Side-chain preferences of a minibinder directed at RspR

The target is RspR, an HTH-type transcriptional repressor from Pseudomonadota, modelled here with this sequence: MPVSEILNKSENLAERTYRQIEELLVTLQLQPGMIVSEGDLASRFGVSRTPIREALQRLARGGLIRVMPKRGLLVTEIDIQKQLRMLELRREVERLIARRAARLASPEERQDLRRIAADMAAAGHANDQDAFTSVDRRLNRLVAECGRNEFATEAMEQVQGLSRRFWYCHQQRFADVATSSALHQALAVEIAGGDEGAAGRASDTLLDYVESFTRAVLDKS

The 63-residue minibinder starts from this sequence: SRPMTYKDLEEASKTNKEAKGLYELAKSMERHAKANKDGKYTEEMFEVFLKAVLNFKQKLLEQ

Structure prediction before any mutation:
């Protein structure tokens, strides 16, 4: 096996492991307050402990888990007030990413964005929150890649998991999948269209909706 | 009260900053739907988007 293929296989496994654990956390299959072990996760995914530890380090940096000495890995609690502070950062960084993505996306990336927009429309039409959550992850990753700013991407990684989990936790009481899907679809379409101003407005509109959602959760409406 | 319309959003956009942003986005999305050059954004999809935006704006105004 060539050295390049071996390294590529290892990177794919660690990234895949990270995504799989993140989705369990985001979709509350690993619930806030729960304590889990590296061994249980390694067994569950059929992998050695090395990719698990690497994934857990990233998840800890993103705030979804915390290492508890002698007690295992704690799934962190959801903090509504933290979400409001995170939105201040998200608004500015996501607008920057969206504007850059509109300017810099390759023709292939623009085509991918249009496919994601169609998948968002389908999720909204079916009222399918799990489909929405999956397509949202794909959209966030692609838009960050199109923005070509590794510092903005890293900043978003620090808050993205917490934000996605918070949304998933409260969406049934406080969200409308049709509205959420429509606004994410608009972001994808505007970025693919290449107009920085339009992409920035789509990002701001989406964040206005996310802020309204977050405040509704806080107010217990 | 009666559902907000696209024309209501246009009128609100003349004096309300948030309504202006929503209206400009809606106009842009309408242009994408009419162009539909890749077959990926249709007028049906725009109608779903517009209904969502109008419902959202109406809720904000009622606060």
């Amino acid at each position: 096996m060539p050295v390049s293929e071996i390294l590529n296989k290892s990177e794919n496994l660690a990234e895949r492991t990270y995504r799989q654990i993140e989705e369990l956390l985001v979709t509350l299959q690993l619930q806030p307050g729960m304590i889990v072990s590296e061994g249980d996760l390694a067994s569950r995914f059929g992998v050695s402990r090395t990719p698990i530890r690497e994934a857990l380090q990233r998840l800890a940096r993103g705030g979804l888990i915390r290492v508890m000495p002698k007690r295992g890995l704690l799934v962190t609690e959801i903090d509504i007030q933290k979400q409001l502070r995170m939105l201040e950062l998200r608004r500015e960084v996501e607008r920057l990413i969206a504007r850059r993505a509109a300017r810099l996306a390759s023709p292939e990336e623009r085509q991918d964005l249009r496919r994601i927009a169609a998948d968002m429309a389908a999720a909204g039409h079916a009222n399918d929150q799990d489909a929405f959550t999956s397509v949202d992850r794909r959209l966030n990753r692609l838009v960050a890649e199109c923005g070509r700013n590794e510092f903005a991407t890293e900043a978003m990684e620090q808050v993205q998991g917490l934000s996605r989990r918070f949304w998933y936790c409260h969406q049934q009481r406080f969200a409308d999948v049709a509205t959420s899907s429509a606004l994410h679809q608009a972001l994808a379409v505007e970025i693919a269209g290449g107009d920085e101003g339009a992409a920035g407005r789509a990002s701001d509109t989406l964040l206005d909706y996310v802020e309204s959602f977050t405040r509704a959760v806080l107010d217990k409406s | 009260s009666r559902p907000m319309t696209y024309k209501d959003l246009e009128e609100a956009s003349k004096t309300n900053k948030e309504a202006k942003g929503l209206y400009e986005l809606a106009k842009s999305m309408e242009r994408h739907a009419k162009a539909n050059k890749d077959g990926k954004y249709t007028e049906e999809m725009f109608e779903v988007f517009l209904k969502a935006v109008l419902n959202f704006k109406q809720k904000l105004l009622e606060q």

The site is mostly helical. On the target, the small side chains of Ala182 and Ala186 lie beside Val189 and the charged Glu190, with Arg114 toward one edge and Thr205, Tyr209 and Ser212 toward another. The binder meets this surface with its second and third helices and the loop between them. All structures and changes in binding described here are computed, and none has been confirmed by measurement. Each round mutates the best design so far, called the parent sequence.

Round 1 introduces E24N/L25I/M29K in the binder's second helix. Glu24 grazes the target's Arg201, Leu25 rests against Glu190, Ala202 and Thr205, and Met29 covers Ala186, Val189 and Glu190. There is reason to expect that these mutations make binding much weaker. The variant cannot be placed on the target with confidence. A lysine charge over a partly nonpolar patch may be costly, as may a β-branched isoleucine in the helix, but the effects cannot be separated.

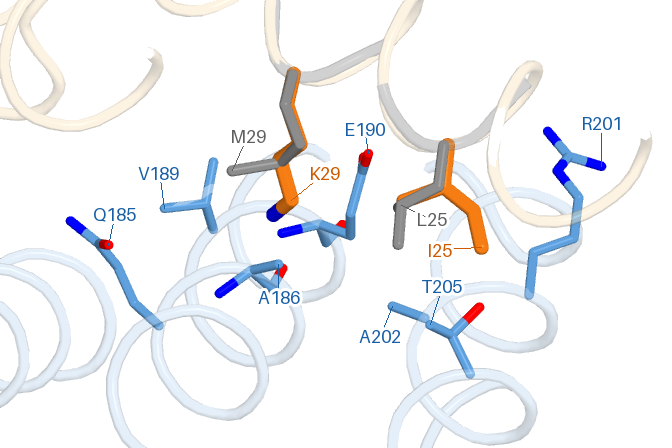
L25I and M29K laid onto the parent's pose near Ala186, Val189, Glu190 and Thr205, with old side chains gray, new ones orange and target residues blue. Each close-up shows one of several predicted models, with close polar atoms joined by dashes; the description keeps to bonds found in a majority of the models.

Round 2 tests F56Y/K57R in the third helix, where Phe56 lies against the target's Tyr209 and Ser212 and Lys57 has no lasting contact. Predicted recognition of the target is far poorer than in the parent sequence. No reliable binding geometry emerges, and the starting contacts do not explain why two conservative mutations should cost so much.

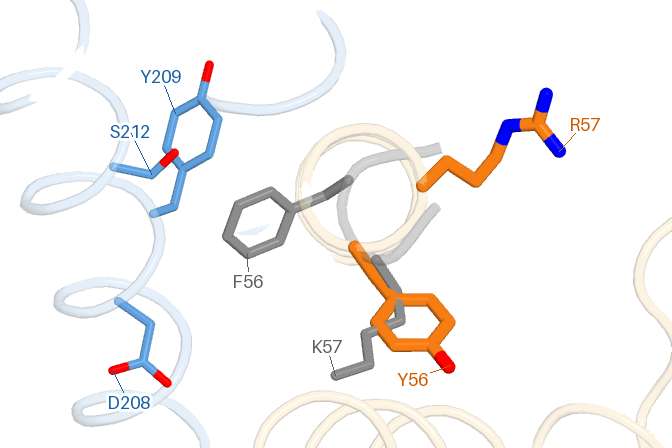
F56Y and K57R laid onto the parent's pose beside Asp208, Tyr209 and Ser212.

Round 3 makes E24R/H32R. Glu24 is only marginally in contact with Arg201, whereas His32 touches the target's Val189 and hydrogen-bonds to Glu190. In the model, this pair seems strongly unfavorable to binding. The binder's position becomes uncertain. Arginine could in principle pair with Glu190, but it may not reproduce the compact fit of the histidine ring, and Arg24 brings a like charge near the target's Arg201.

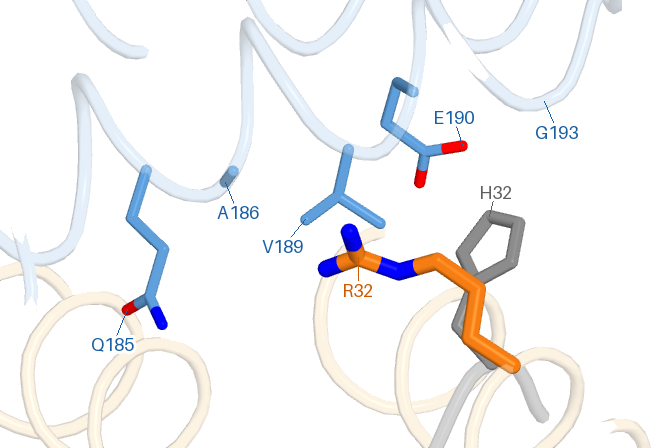
H32R laid onto the parent's pose near Val189 and Glu190.

Round 4 combines A12L/M29Q. Ala12, in the first helix, makes no steady contact, while Met29 sits over the target's Ala186, Val189 and Glu190. With these swapped in, the design is predicted to end up a much weaker binder. No dependable complex is obtained. Glutamine is close to methionine in size but polar, which suggests that the patch prefers a nonpolar partner, although Leu12 could also disturb the binder's fold.

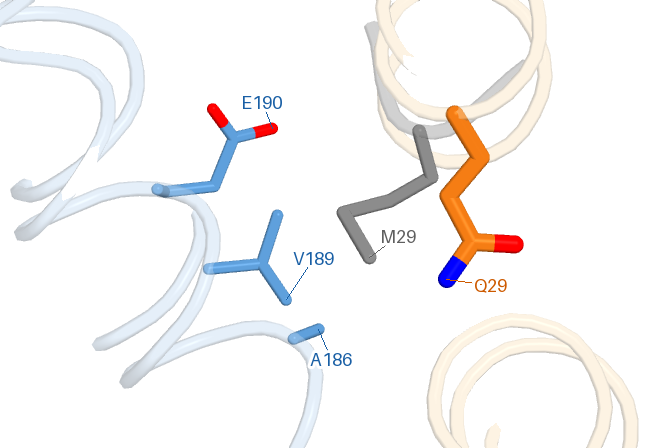
M29Q laid onto the parent's pose over Ala186, Val189 and Glu190.

Round 5 applies L25N/S28N/A52P. Leu25 contacts the target's Glu190, Ala202 and Thr205, Ser28 hydrogen-bonds to Glu190, and Ala52 touches Thr179. Checked in silico, the combination looks like a severe downgrade. The model settles on no trustworthy arrangement. Plausible causes include the loss of leucine's nonpolar surface and a proline within the third helix, where it cannot donate a backbone hydrogen bond.

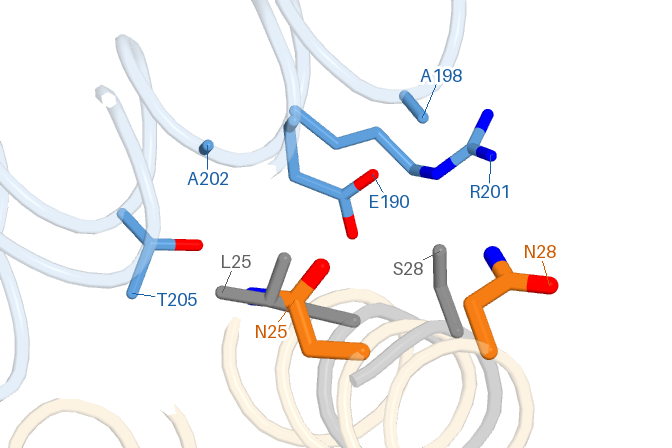
L25N and S28N laid onto the parent's pose near Glu190, Ala202 and Thr205.

Round 6 examines L22Y/F56M. Leu22 leans on the target's Thr205, and Phe56 on Tyr209 and Ser212. After these mutations, the binder is expected to show roughly the affinity of the parent sequence. Tyr22 keeps Thr205 and reaches Asp208, forming a hydrogen bond, while Met56 keeps Tyr209 and exchanges Ser212 for Leu183. Both mutations may be tolerated, or one may offset the other. The parent sequence stays unchanged.

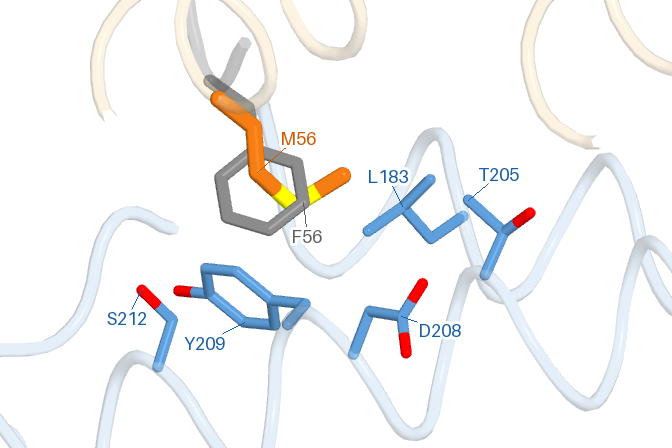
F56M near Leu183, Tyr209 and Ser212.

Round 7 introduces M29Y/Y41F/F49L. Met29 covers the target's Ala186, Val189 and Glu190, the loop residue Tyr41 meets Gln185 and Val189, and Phe49 lies across Ala182 and Ala186. There is reason to expect far weaker binding. The variant has no well-defined placement. All three mutations reshape the surface facing one target helix, so hydrophobic character alone is probably not enough there.

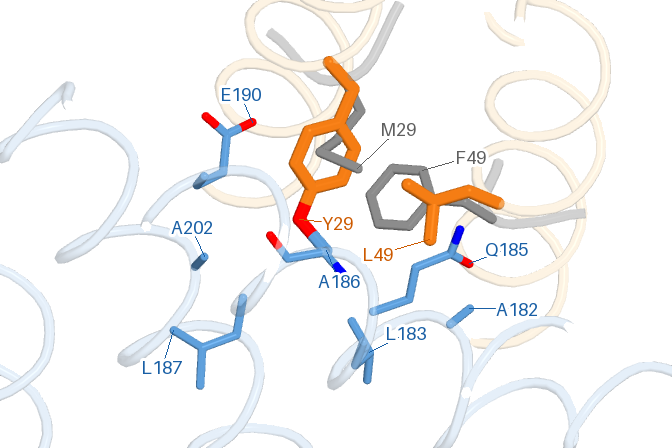
M29Y and F49L near Ala182, Gln185, Ala186 and Glu190.

Round 8 tests F56Y/K59R. Phe56 contacts the target's Tyr209 and Ser212, and Lys59 has no stable partner. In this variant, predicted recognition is improved over the parent sequence. Arg59 forms a salt bridge with the target's Asp176 and a hydrogen bond to Thr179. Tyr56 lies against Thr179 and Tyr209, and the binder's Ala52 now touches Ala178. Arginine's broad guanidinium group probably anchors this end of the helix. F56Y also appeared in round 2, so its accompanying mutation evidently matters, though neither change here is tested alone. Both are carried forward.

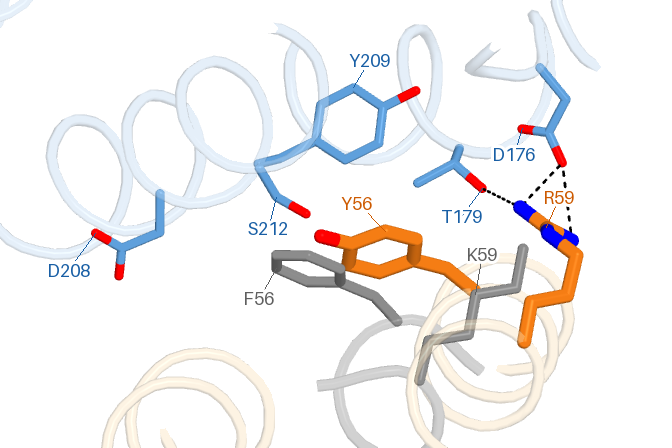
F56Y and K59R with Asp176, Thr179 and Tyr209.

Round 9 makes G21P/A52L. Gly21 only brushes the target's Thr205, and Ala52 sits against Ala178. The pair appears, by prediction, to be highly unfavorable to binding. Pro21 still just brushes Thr205, and Leu52 reaches both Ala178 and Ala182. The binder's Met29 picks up Gln185 and Met45 picks up Ala118, but Leu22 leaves Thr205, Met29 leaves Glu190, and Arg59 loses its hydrogen bond to Thr179. The binder seems to shift, perhaps bent by the proline or pushed by the larger leucine.

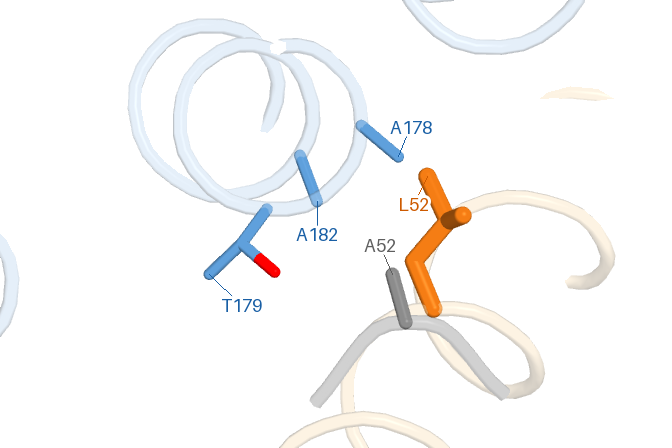
A52L beside Ala178, Thr179 and Ala182.

Round 10 combines L22F/F49D. Leu22 touches the target's Thr205, and Phe49 covers Ala182 and Ala186. Swapping these in gives what is computed to be a much weaker binder. Its position on the target is unresolved. Since position 22 accommodated an aromatic ring in round 6, suspicion falls on Asp49, whose charge would face alanine methyl groups that cannot compensate it.

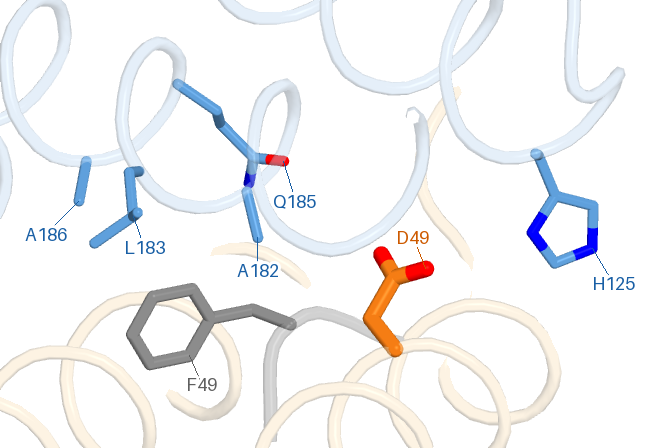
F49D near Ala182 and Ala186.

Round 11 applies S28W/Y41F/A52E. Ser28 hydrogen-bonds to the target's Glu190, Tyr41 rests on Gln185 and Val189, and Ala52 meets Ala178. In silico, this looks like a major downgrade. No credible complex is found. Tryptophan may crowd Glu190, and glutamate adds bulk and charge opposite an alanine. The share due to losing the Tyr41 hydroxyl is unknown.

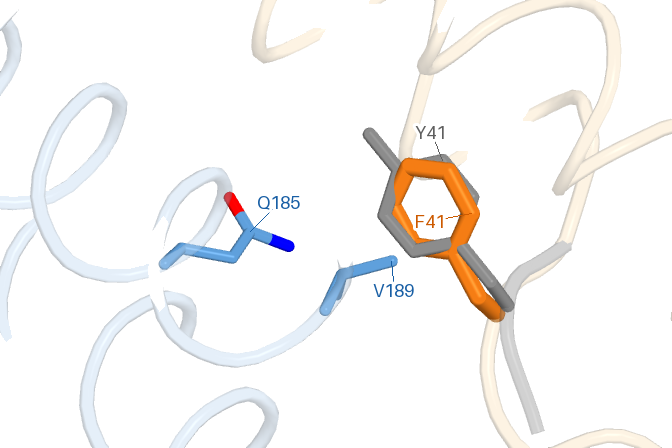
Y41F laid onto the parent's pose beside Gln185 and Val189.

Round 12 examines A35D/K40F. Ala35, in the second helix, has no persistent contact, and the loop residue Lys40 lies against the target's Arg114. After these mutations, the binder shows a predicted gain in affinity over the parent sequence. Phe40 touches Arg114, Ala117 and Val189, while Asp35 stays clear of the target. Replacing a positive charge beside arginine with an aromatic ring plausibly removes repulsion and buries more surface, though Asp35 could contribute indirectly. Both enter the parent sequence.

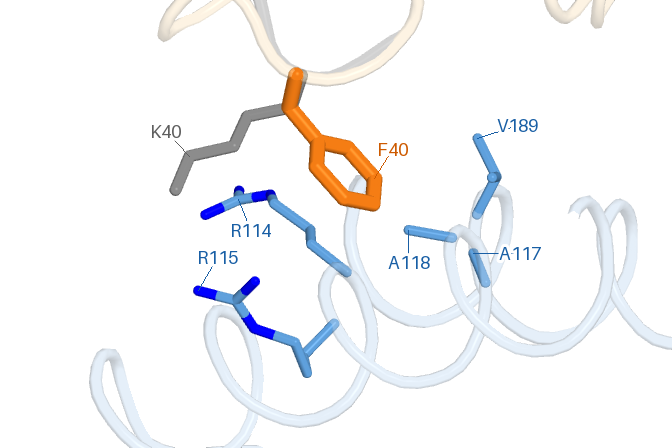
K40F with Arg114, Ala117 and Val189.

Round 13 introduces E18K/V48P/K57M. Glu18, in the second helix, skims the target's Asp208, Tyr209 and Ser212, while Val48 and Lys57 in the third make no steady contact. There is reason to expect that the three together make binding stronger. Lys18 hydrogen-bonds to Ser212, and the charge reversal may also suit the nearby Asp208. Pro48 and Met57 do not engage the target, and the contacts do not reveal why a helical proline is tolerated here. All three are kept.

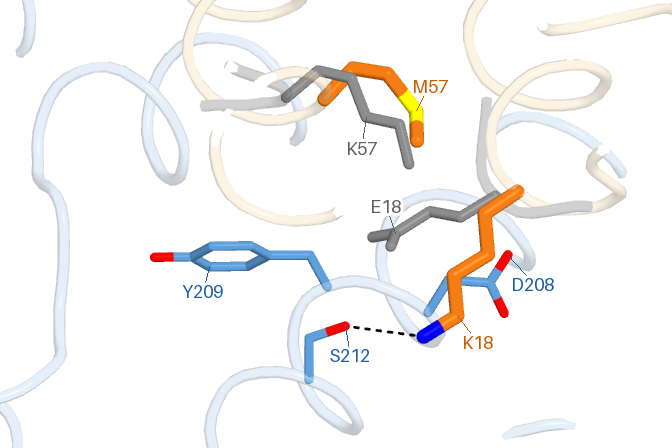
E18K and K57M, with the target's Asp208, Tyr209 and Ser212.

Round 14 tests M29Y/R59N. Met29 now rests on the target's Ala186 and Val189, and Arg59 bonds to Asp176 and Thr179. Modelled recognition is far poorer than in the parent sequence. Tyr29 touches Gln185 and Val189, with a hydrogen bond to Gln185 and a backbone hydrogen bond with Glu190. However, it leaves Ala186, the binder's Tyr41 loses Gln185, and the short, neutral Asn59 holds no partner. The new bonds apparently cannot repay the altered packing and the lost salt bridge.

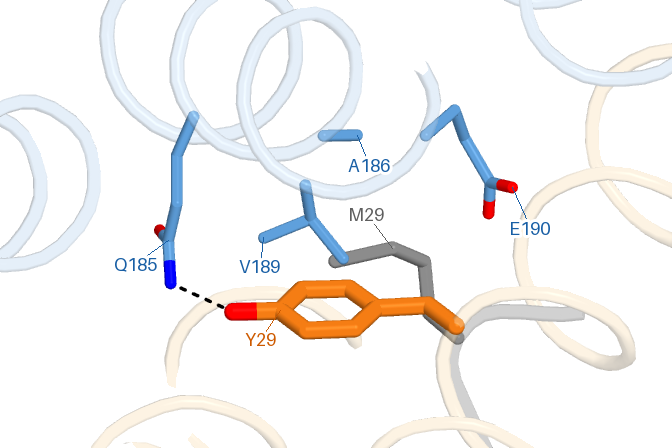
M29Y among Gln185, Ala186, Val189 and Glu190.

Round 15 makes L25S/S28N/F49I. Leu25 contacts the target's Ala186, Ala202 and Thr205, Ser28 bonds to Glu190, and Phe49 spans Ala182 and Ala186. The set is predicted to be strongly unfavorable to binding. Asn28 keeps the hydrogen bond and lies against Glu190, but Ser25 scarcely reaches Ala186 and Thr205, and Ile49 trades Ala186 for Gln185. Elsewhere on the binder, Phe40 moves from Arg114 to Arg115, Tyr41 loses Gln185, and Glu24 and Met29 gain Arg201 and Gln185, respectively. The smaller side chains at 25 and 49 probably leave the centre of the interface underfilled.

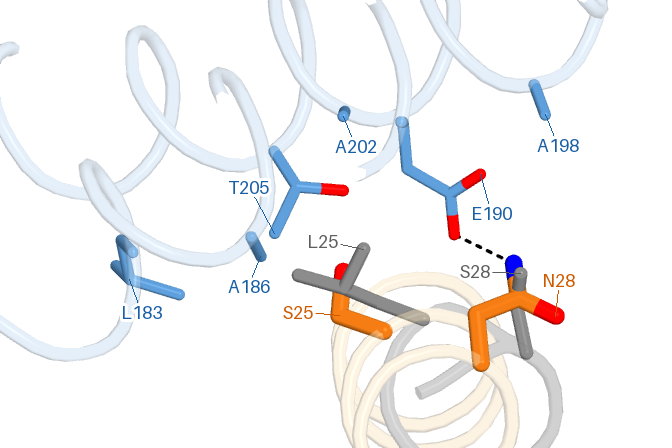
L25S and S28N near Ala186, Glu190, Ala202 and Thr205.

The best design is that of round 13, which carries E18K/A35D/K40F/V48P/F56Y/K57M/K59R and is predicted to bind far better than the start, with a confidently modelled interface. Its sequence is: SRPMTYKDLEEASKTNKKAKGLYELAKSMERHAKDNKDGFYTEEMFEPFLKAVLNYMQRLLEQ

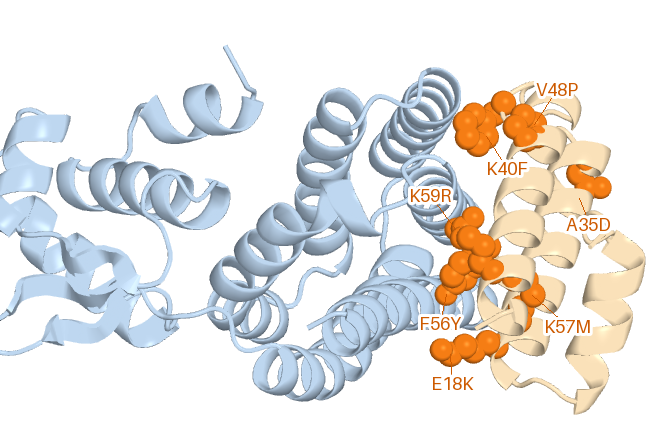
The whole final complex, with the target pale blue, the binder pale orange and side chains that differ from the start as orange spheres.

The predictions favor a binder that keeps a closely fitted nonpolar centre: Leu25 against the target's Ala186, Ala202 and Thr205, Met29 over Ala186 and Val189, and Phe49 across Ala182 and Ala186. Around it, they favor Ser28 and His32 as hydrogen-bond partners for Glu190, Tyr41 against Gln185 and Val189, and a small Ala52 opposite Ala178. Every variant altering one of these binder positions fares much worse in the model, although each carries several mutations.

The predicted gains come with changes at the edges. These place an aromatic Phe40 beside the target's Arg114, Arg59 against Asp176 and Thr179, and Lys18 at Ser212, along with Tyr56, which in the final complex touches Thr179 and Tyr209 and hydrogen-bonds to Ser212. Positions 22 and 56 appear to allow some variety among large, mostly nonpolar side chains. The predictions argue against charged, polar or reshaped side chains in the centre, against bulk or proline at position 52, and against giving up the salt bridge at position 59.